Substitutions in a minibinder against a Wolfebacteria protein

The target was the pyridoxamine 5'-phosphate oxidase N-terminal domain-containing protein from Candidatus Wolfebacteria.

Target sequence: MNLTEKQKELLNRRKVVALATASKDADPQVTFVEINLVEDDDLVFTDNQMTTARNNILENGKVVLMAFEQDYGYCLKLFGTAQYHTGGERFEYVKHLADNEGFSPRAAVVITIEHVIEFS

Starting binder sequence: MKEKLQKIKEEILSMGFLDDDMKKAVVIVIDGFKKGKTRKEIFDILKENAPDLGLKDNDDIQSRLLQVLPLMQDVYPGVLDEIYSQ

This is the structural model for those sequences.
């Protein structure tokens, strides 16, 4: 599912988003992640040191992300499937980001966007 | 840059809605940037202080570090780009 230019603009500016994951037993987890790359139909963030969220993604890829303006005047809820890349182009991209200096990134997490709900 | 980050820190700490644990995290993160520390070095400092900050695992430590970044940008748009251009 392709993101609109307005949706991509928000995600490129308000990069720190809430990430919801769950175990196969439906134990929920919410954490913050920083979006490193916004494409037409997917998003990328880095796994450097995650614990529960990493385990949930490896167990099942179902995720929801939430991004919003400071004043909540525009919000996005993004439903998708996470893929854990330990090699390839997306992994090489996150390995070389200045934001990840000092970390040894374990993966690029690629979120394929399936459904978007806008709130304004 | 050090002076700008000090002003940003003071403004964030004066906001009045931060609890003591979040205020400690703001100090750790911004002072780390003032000293030229990498995000990894800042993460490690938060991890060393995790019990005092109410942080239990790396997801919590990551979240706490990342929560400070939008606050910095709200006070001074573009500050993160300026940090990484040095």
């Amino acid at each position: 599912m392709n993101l609109t230019e307005k949706q991509k603009e928000l995600l490129n500016r308000r990069k720190v988003v809430a990430l919801a994951t769950a175990s196969k037993d439906a134990d929920p987890q919410v954490t913050f992640v920083e979006i490193n790359l916004v494409e037409d139909d997917d998003l990328v963030f880095t796994d450097n040191q995650m614990t529960t969220a990493r385990n949930n993604i490896l167990e099942n890829g179902k995720v929801v992300l939430m991004a919003f303006e400071q004043d909540y005047g525009y919000c996005l809820k993004l439903f998708g499937t996470a893929q854990y890349h330990t090699g390839g182009e997306r992994f090489e991209y996150v390995k070389h980001l200045a934001d990840n200096e000092g970390f040894s990134p374990r993966a690029a997490v690629v979120i394929t966007i399936e459904h978007v709900i806008e709130f304004s | 840059m050090k002076e700008k980050l000090q002003k940003i820190k003071e403004e964030i700490l004066s906001m009045g809605f931060l609890d003591d644990d979040m205020k400690k995290a703001v100090v750790i993160v911004i002072d780390g940037f003032k000293k030229g520390k990498t995000r990894k070095e800042i993460f490690d400092i938060l991890k060393e202080n995790a019990p005092d900050l109410g942080l239990k695992d790396n997801d919590d430590i990551q979240s706490r570090l990342l929560q400070v970044l939008p606050l910095m940008q709200d006070v001074y748009p573009g500050v993160l780009d300026e940090i990484y251009s040095q």

All structures and outcomes came from comparing computed predictions, and none was measured.

With K40Q, L66I and Y84L, the binder likely ranked far below the starting design. In helix 4, binder L66 had lain against target strand residues V16, F32, V33 and E34. Binder K40 in helix 3 had rested on target G102 and F103, while binder Y84 in helix 5 had only grazed target A98 and D99. The variant could not be placed reliably on the target, so its contacts offered no explanation.

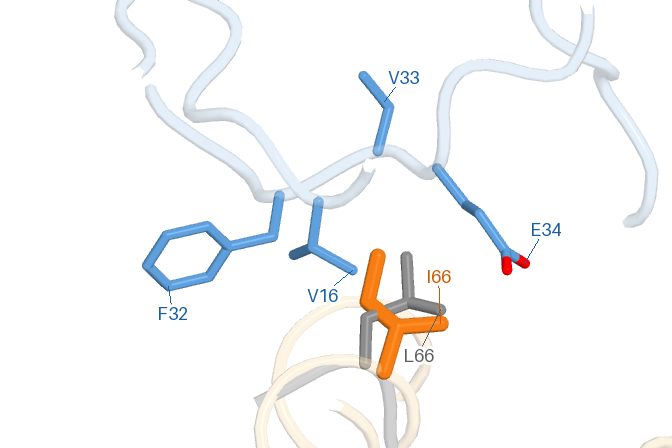
Binder L66I beside target V16, F32, V33 and E34, with the old side chain gray, the new one orange and target residues blue. Dashes in these pictures mark polar contacts in a single prediction; the text goes by what most predictions agree on, which may be fewer bonds.

The L66S and D74L variant looked like a much worse binder than the starting design in the prediction. It had no dependable binding position. Serine put a small polar group where leucine had covered target V16 and F32, and leucine at binder position 74 could not reproduce the aspartate's salt bridge to target R14. Either loss could have contributed.

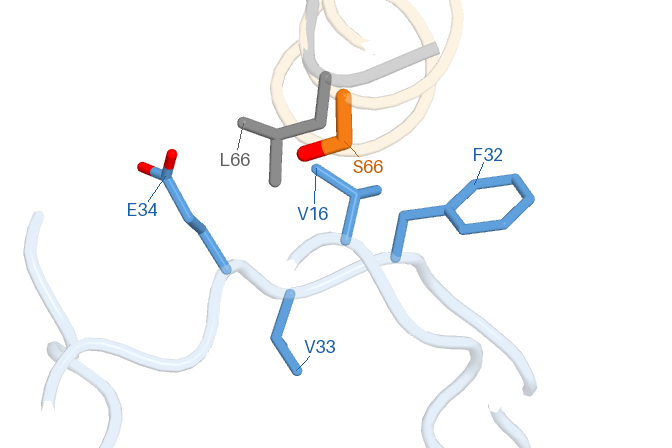
Binder L66S, overlaid on the earlier design's pose, with target V16, F32, V33 and E34.

After N58S and S63W, predicted binding deteriorated sharply from that of the starting design. In helix 4, binder S63 had hydrogen bonded to target T31 and the F32 backbone, whereas tryptophan only leaned on F32. Binder S58 kept the bond to the target Q49 backbone but lost the bond to its side chain and the contact with target T51. Binder D59 also lost a bond to T51, suggesting that added bulk was a poor exchange for polar contacts.

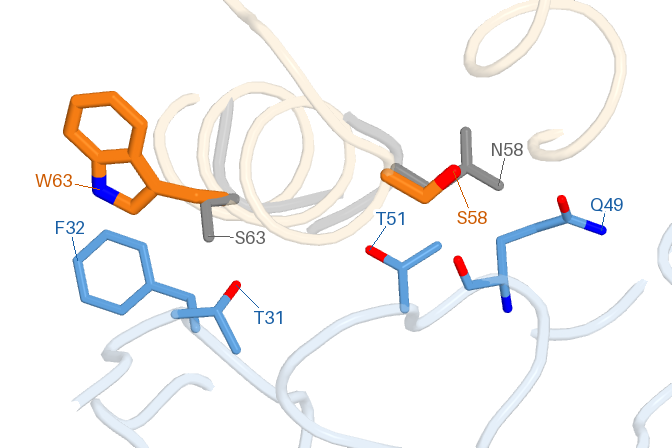
Binder N58S and S63W with target T31, F32, Q49 and T51.

With S63T and S85A, predicted affinity increased over the starting design, and both substitutions were carried forward. Binder T63 kept the serine's hydrogen bonds and its contact with target F32, while binder position 85 had no lasting contact before or after. Binder D59 gained packing against target A53 but lost a bond to T51. Threonine's extra methyl group may have improved the fit while preserving the hydroxyl, although neither substitution was tested alone.

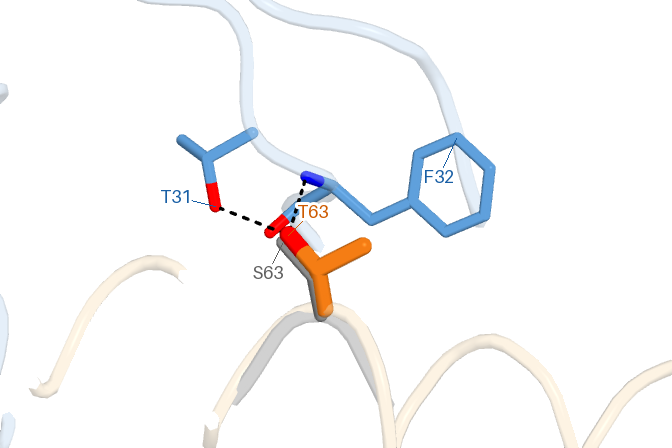
Binder S63T with target T31 and F32.

Against the best design so far, K40D, N58L and L66D likely lost heavily on binding. No trustworthy arrangement of the complex emerged. The substitutions reversed the charge beside target F103, removed an amide that had bonded to the target Q49 backbone, and brought a carboxylate to target V16 and F32. Burying a charge on that nonpolar patch was one plausible cost.

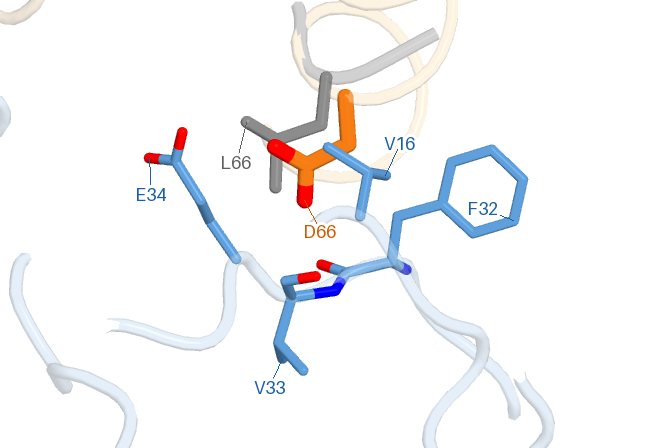
Binder L66D, overlaid on the earlier design's pose, with target V16, F32, V33 and E34.

Set against the best design so far, Q73R, V75K and Y84R likely won on binding, and all three were kept. Binder Q73 had made no stable contact, but arginine there reached target K15 and formed a salt bridge with E34. Binder R84 retained the tyrosine's contact with target A98 and added a salt bridge to D99. Binder position 75 still had no consistent partner. Pairing long, positive side chains with the target's acidic residues probably explained the joint gain.

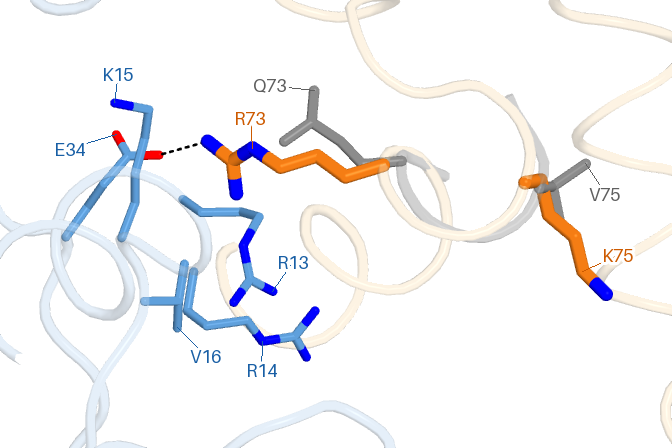
Binder Q73R and V75K with target R13, R14, K15, V16 and E34.

With N58G and P70A, the binder likely ranked above the best design so far, and this variant became the basis for further substitutions. Binder G58 gave up the asparagine's contacts and bonded to target T51 through its backbone. Binder D57 and D59 also gained contacts with T51, and binder K47 formed a hydrogen bond to target Q49. Binder A70 touched target V16 as proline had. Glycine may have let the start of helix 4 settle against the target loop, and alanine may have relieved strain within the helix.

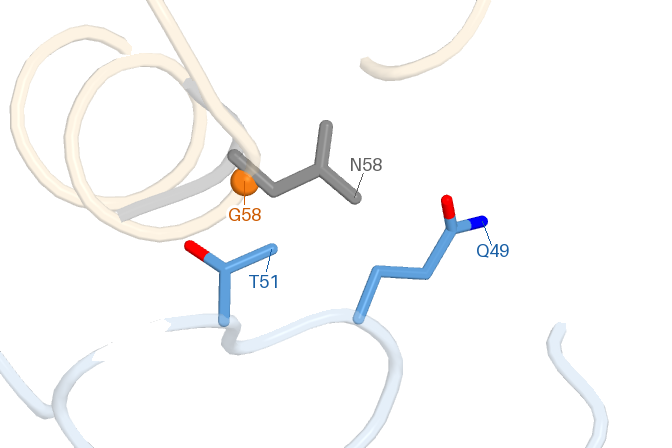
Binder N58G with target Q49 and T51.

The T63H and L66F variant looked, by prediction, like neither a better nor a worse binder than the best design so far, and was not kept. Binder H63 stayed against target F32 but lost the threonine's hydrogen bonds. Binder F66 covered the same target residues as leucine, and binder D59 gained contact with target T52. The larger nonpolar side chain might have offset the lost bonds, or both substitutions might have mattered little.

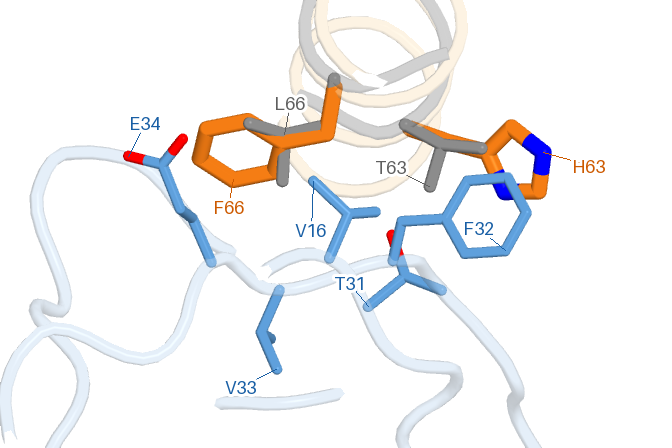
Binder T63H and L66F with target V16, T31, F32, V33 and E34.

After Q67R and D74E, modelled binding deteriorated relative to the best design so far. Binder R67 still lay on target F32, and binder E74 preserved the salt bridge to target R14 and the contact with Q70. The contacts therefore did not explain the decline.

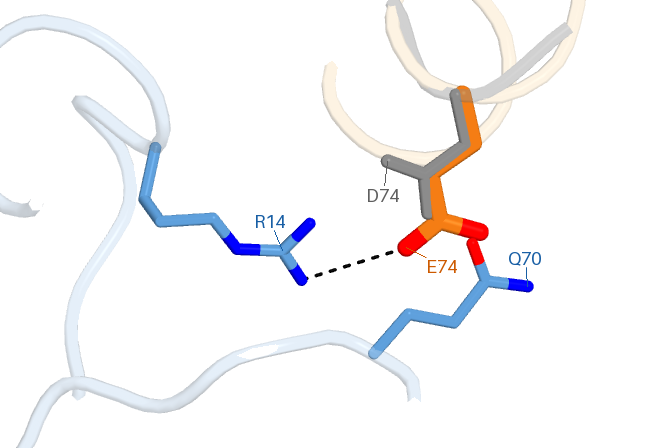
Binder D74E with target R14 and Q70.

When the binder underwent L66A and R73Y, its complex was predicted to form far less readily than that of the best design so far. Binder A66 touched target V16 and F32 but no longer reached V33 or E34. Binder Y73 remained against target K15 without the salt bridge to E34. Binder G58 and D59 lost backbone hydrogen bonds, and binder Q62 lost contact with target M50, suggesting that the disturbance spread along helix 4.

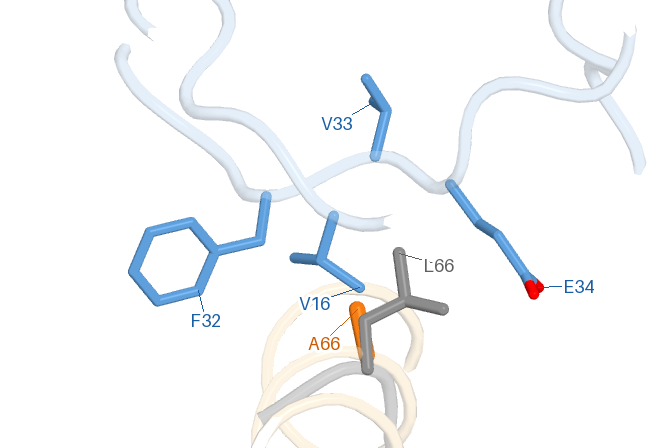
Binder L66A with target V16, F32, V33 and E34.

With D59H and Q62I, expected affinity decreased from that of the best design so far. Binder D59 had anchored a hydrogen bond network involving target Q29, T31, T51 and the backbone from T51 to A53, whereas histidine engaged only T31. Binder I62 rested on target Q49 and F103, giving up the glutamine's bond to the F32 backbone and its contact with M50. Binder K47 and D57 lost their bonds too. A compact carboxylate seemed better suited than a ring to accepting bonds from the target's closely spaced backbone amides.

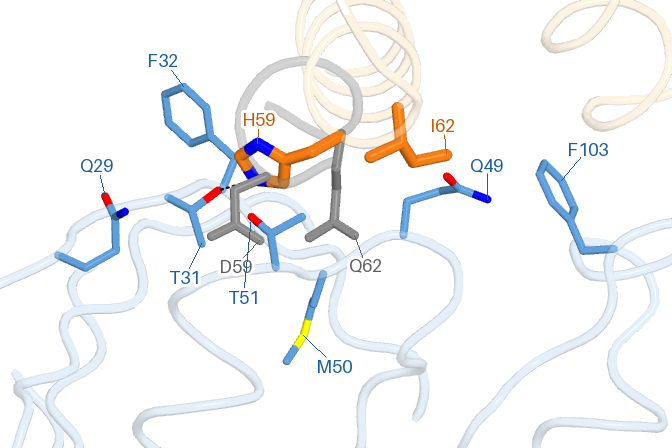
Binder D59H and Q62I with target Q29, T31, F32, Q49, M50, T51 and F103.

Against the best design so far, K40Q and Q62E likely lost on binding by a wide margin. Binder Q40 kept the lysine's contacts with target G102 and F103, but binder E62 only brushed target F32, T46 and M50. Binder K47 lost its bond to target Q49. Charged glutamate lacks glutamine's hydrogen bond donor, which could explain the missing bond to the target F32 backbone, though removing the lysine's charge may also have hurt.

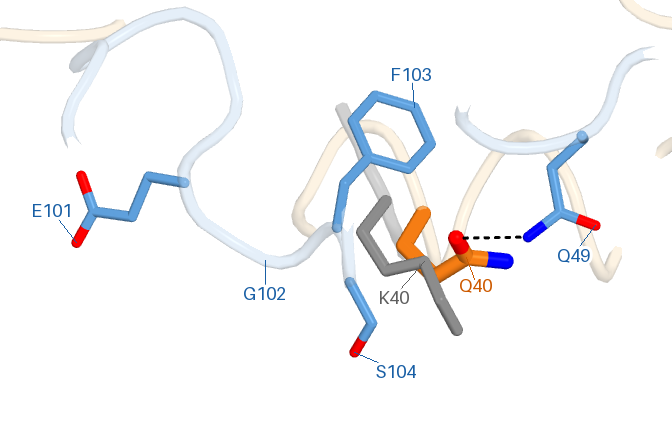
Binder K40Q with target Q49, E101, G102, F103 and S104.

With F43L and L66V, the binder likely ranked far below the best design so far. In helix 3, binder L43 met target Q49 and F103 as phenylalanine had. Binder V66 fell short of target V33 and E34, and binder Q62 lost contact with target M50. Both new side chains were smaller and probably filled the interface less completely.

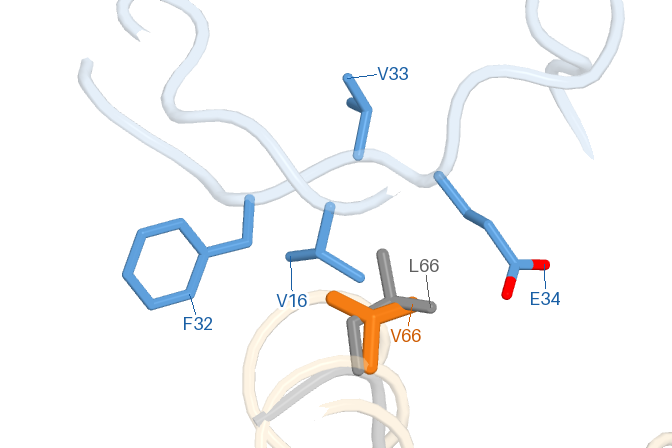
Binder L66V with target V16, F32, V33 and E34.

The Q62N, R73Q and D74N variant looked like a much worse binder than the best design so far in the prediction. Binder N62, shorter than glutamine, lost the bond to the target F32 backbone and only skimmed the surface. Binder Q73 no longer held target K15 or E34, and binder N74 replaced the salt bridge to target R14 with a hydrogen bond. Reduced reach and lost charge pairing both plausibly contributed.

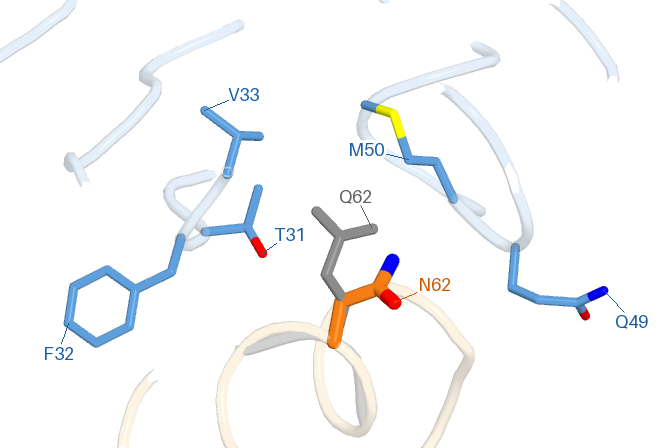
Binder Q62N with target T31, F32, V33, Q49 and M50.

After R73L and R84K, computed binding deteriorated greatly compared with the best design so far. Binder L73 lost the arginine's contacts with target K15 and E34 and made only glancing contact with R13 and R14. Binder K84 kept both the contact with target A98 and the salt bridge to D99. That made R73L the likelier cause, although it was not isolated.

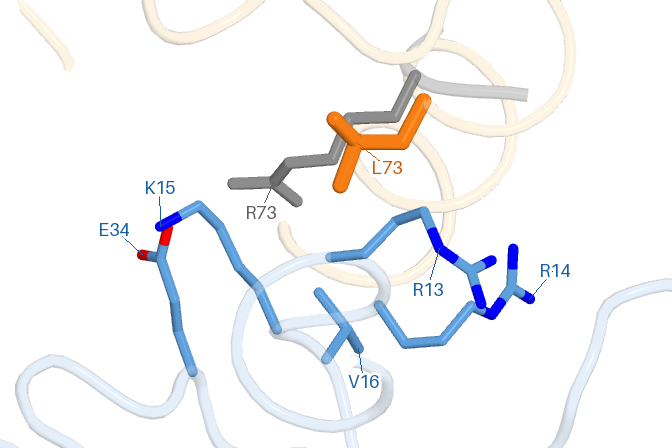
Binder R73L with target R13, R14, K15, V16 and E34.

When the binder underwent K40M and L66V, its complex was expected to form much less readily than that of the best design so far. Binder M40 stayed against target G102 and F103, without the lysine's charge. Binder V66 again failed to reach target V33 and E34. Valine is shorter than leucine and less suited to a helix, which could account for both designs containing it.

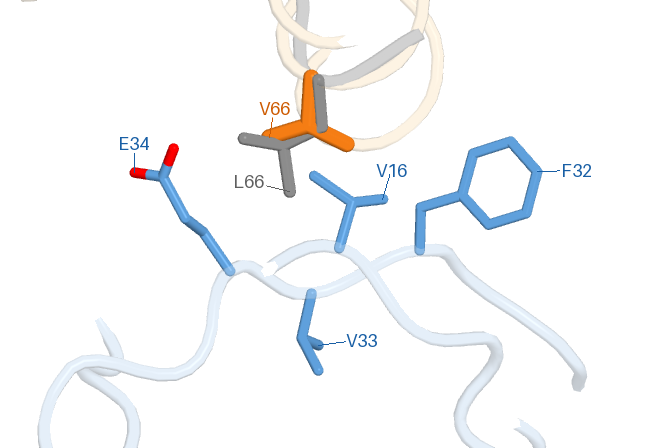
Binder L66V beside target V16, F32, V33 and E34.

The best design overall carried N58G, S63T, P70A, Q73R, V75K, Y84R and S85A. It was predicted to bind far better than the starting design, with a confidently modelled interface.

Final binder sequence: MKEKLQKIKEEILSMGFLDDDMKKAVVIVIDGFKKGKTRKEIFDILKENAPDLGLKDGDDIQTRLLQVLALMRDKYPGVLDEIRAQ

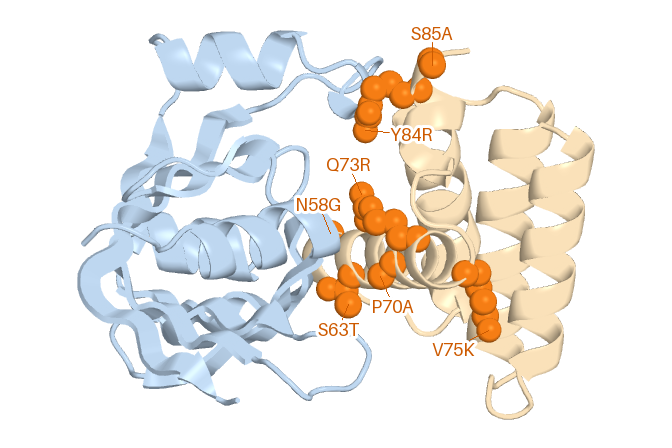
The whole final complex, with the target pale blue, the binder pale orange and side chains that differ from the start as orange spheres.

The predictions favored a binder whose helix 4 lay along the target's strands, with a large nonpolar side chain at position 66 spanning target V16 and F32 to E34. Leucine served, and phenylalanine was tolerated alongside T63H. Nearby, they favored binder D59 for the network around target T51, binder Q62 for its long amide reaching the target F32 backbone, and binder T63 for a small hydroxyl side chain beside target T31. Binder G58 and A70 were favored as a pair.

Around this core, the favored design matched charges, with binder R73 at target E34, binder R84 at target D99 and binder D74 at target R14. Binder R39, which was never varied, also paired with target E34 and D99, while binder K40 and F43 covered target F103. Although substitutions were always tested in combination, the predictions argued against small, polar or beta-branched residues at binder position 66, tryptophan at 63, replacing D59 or Q62, and removing the charges at 40, 73 or 74.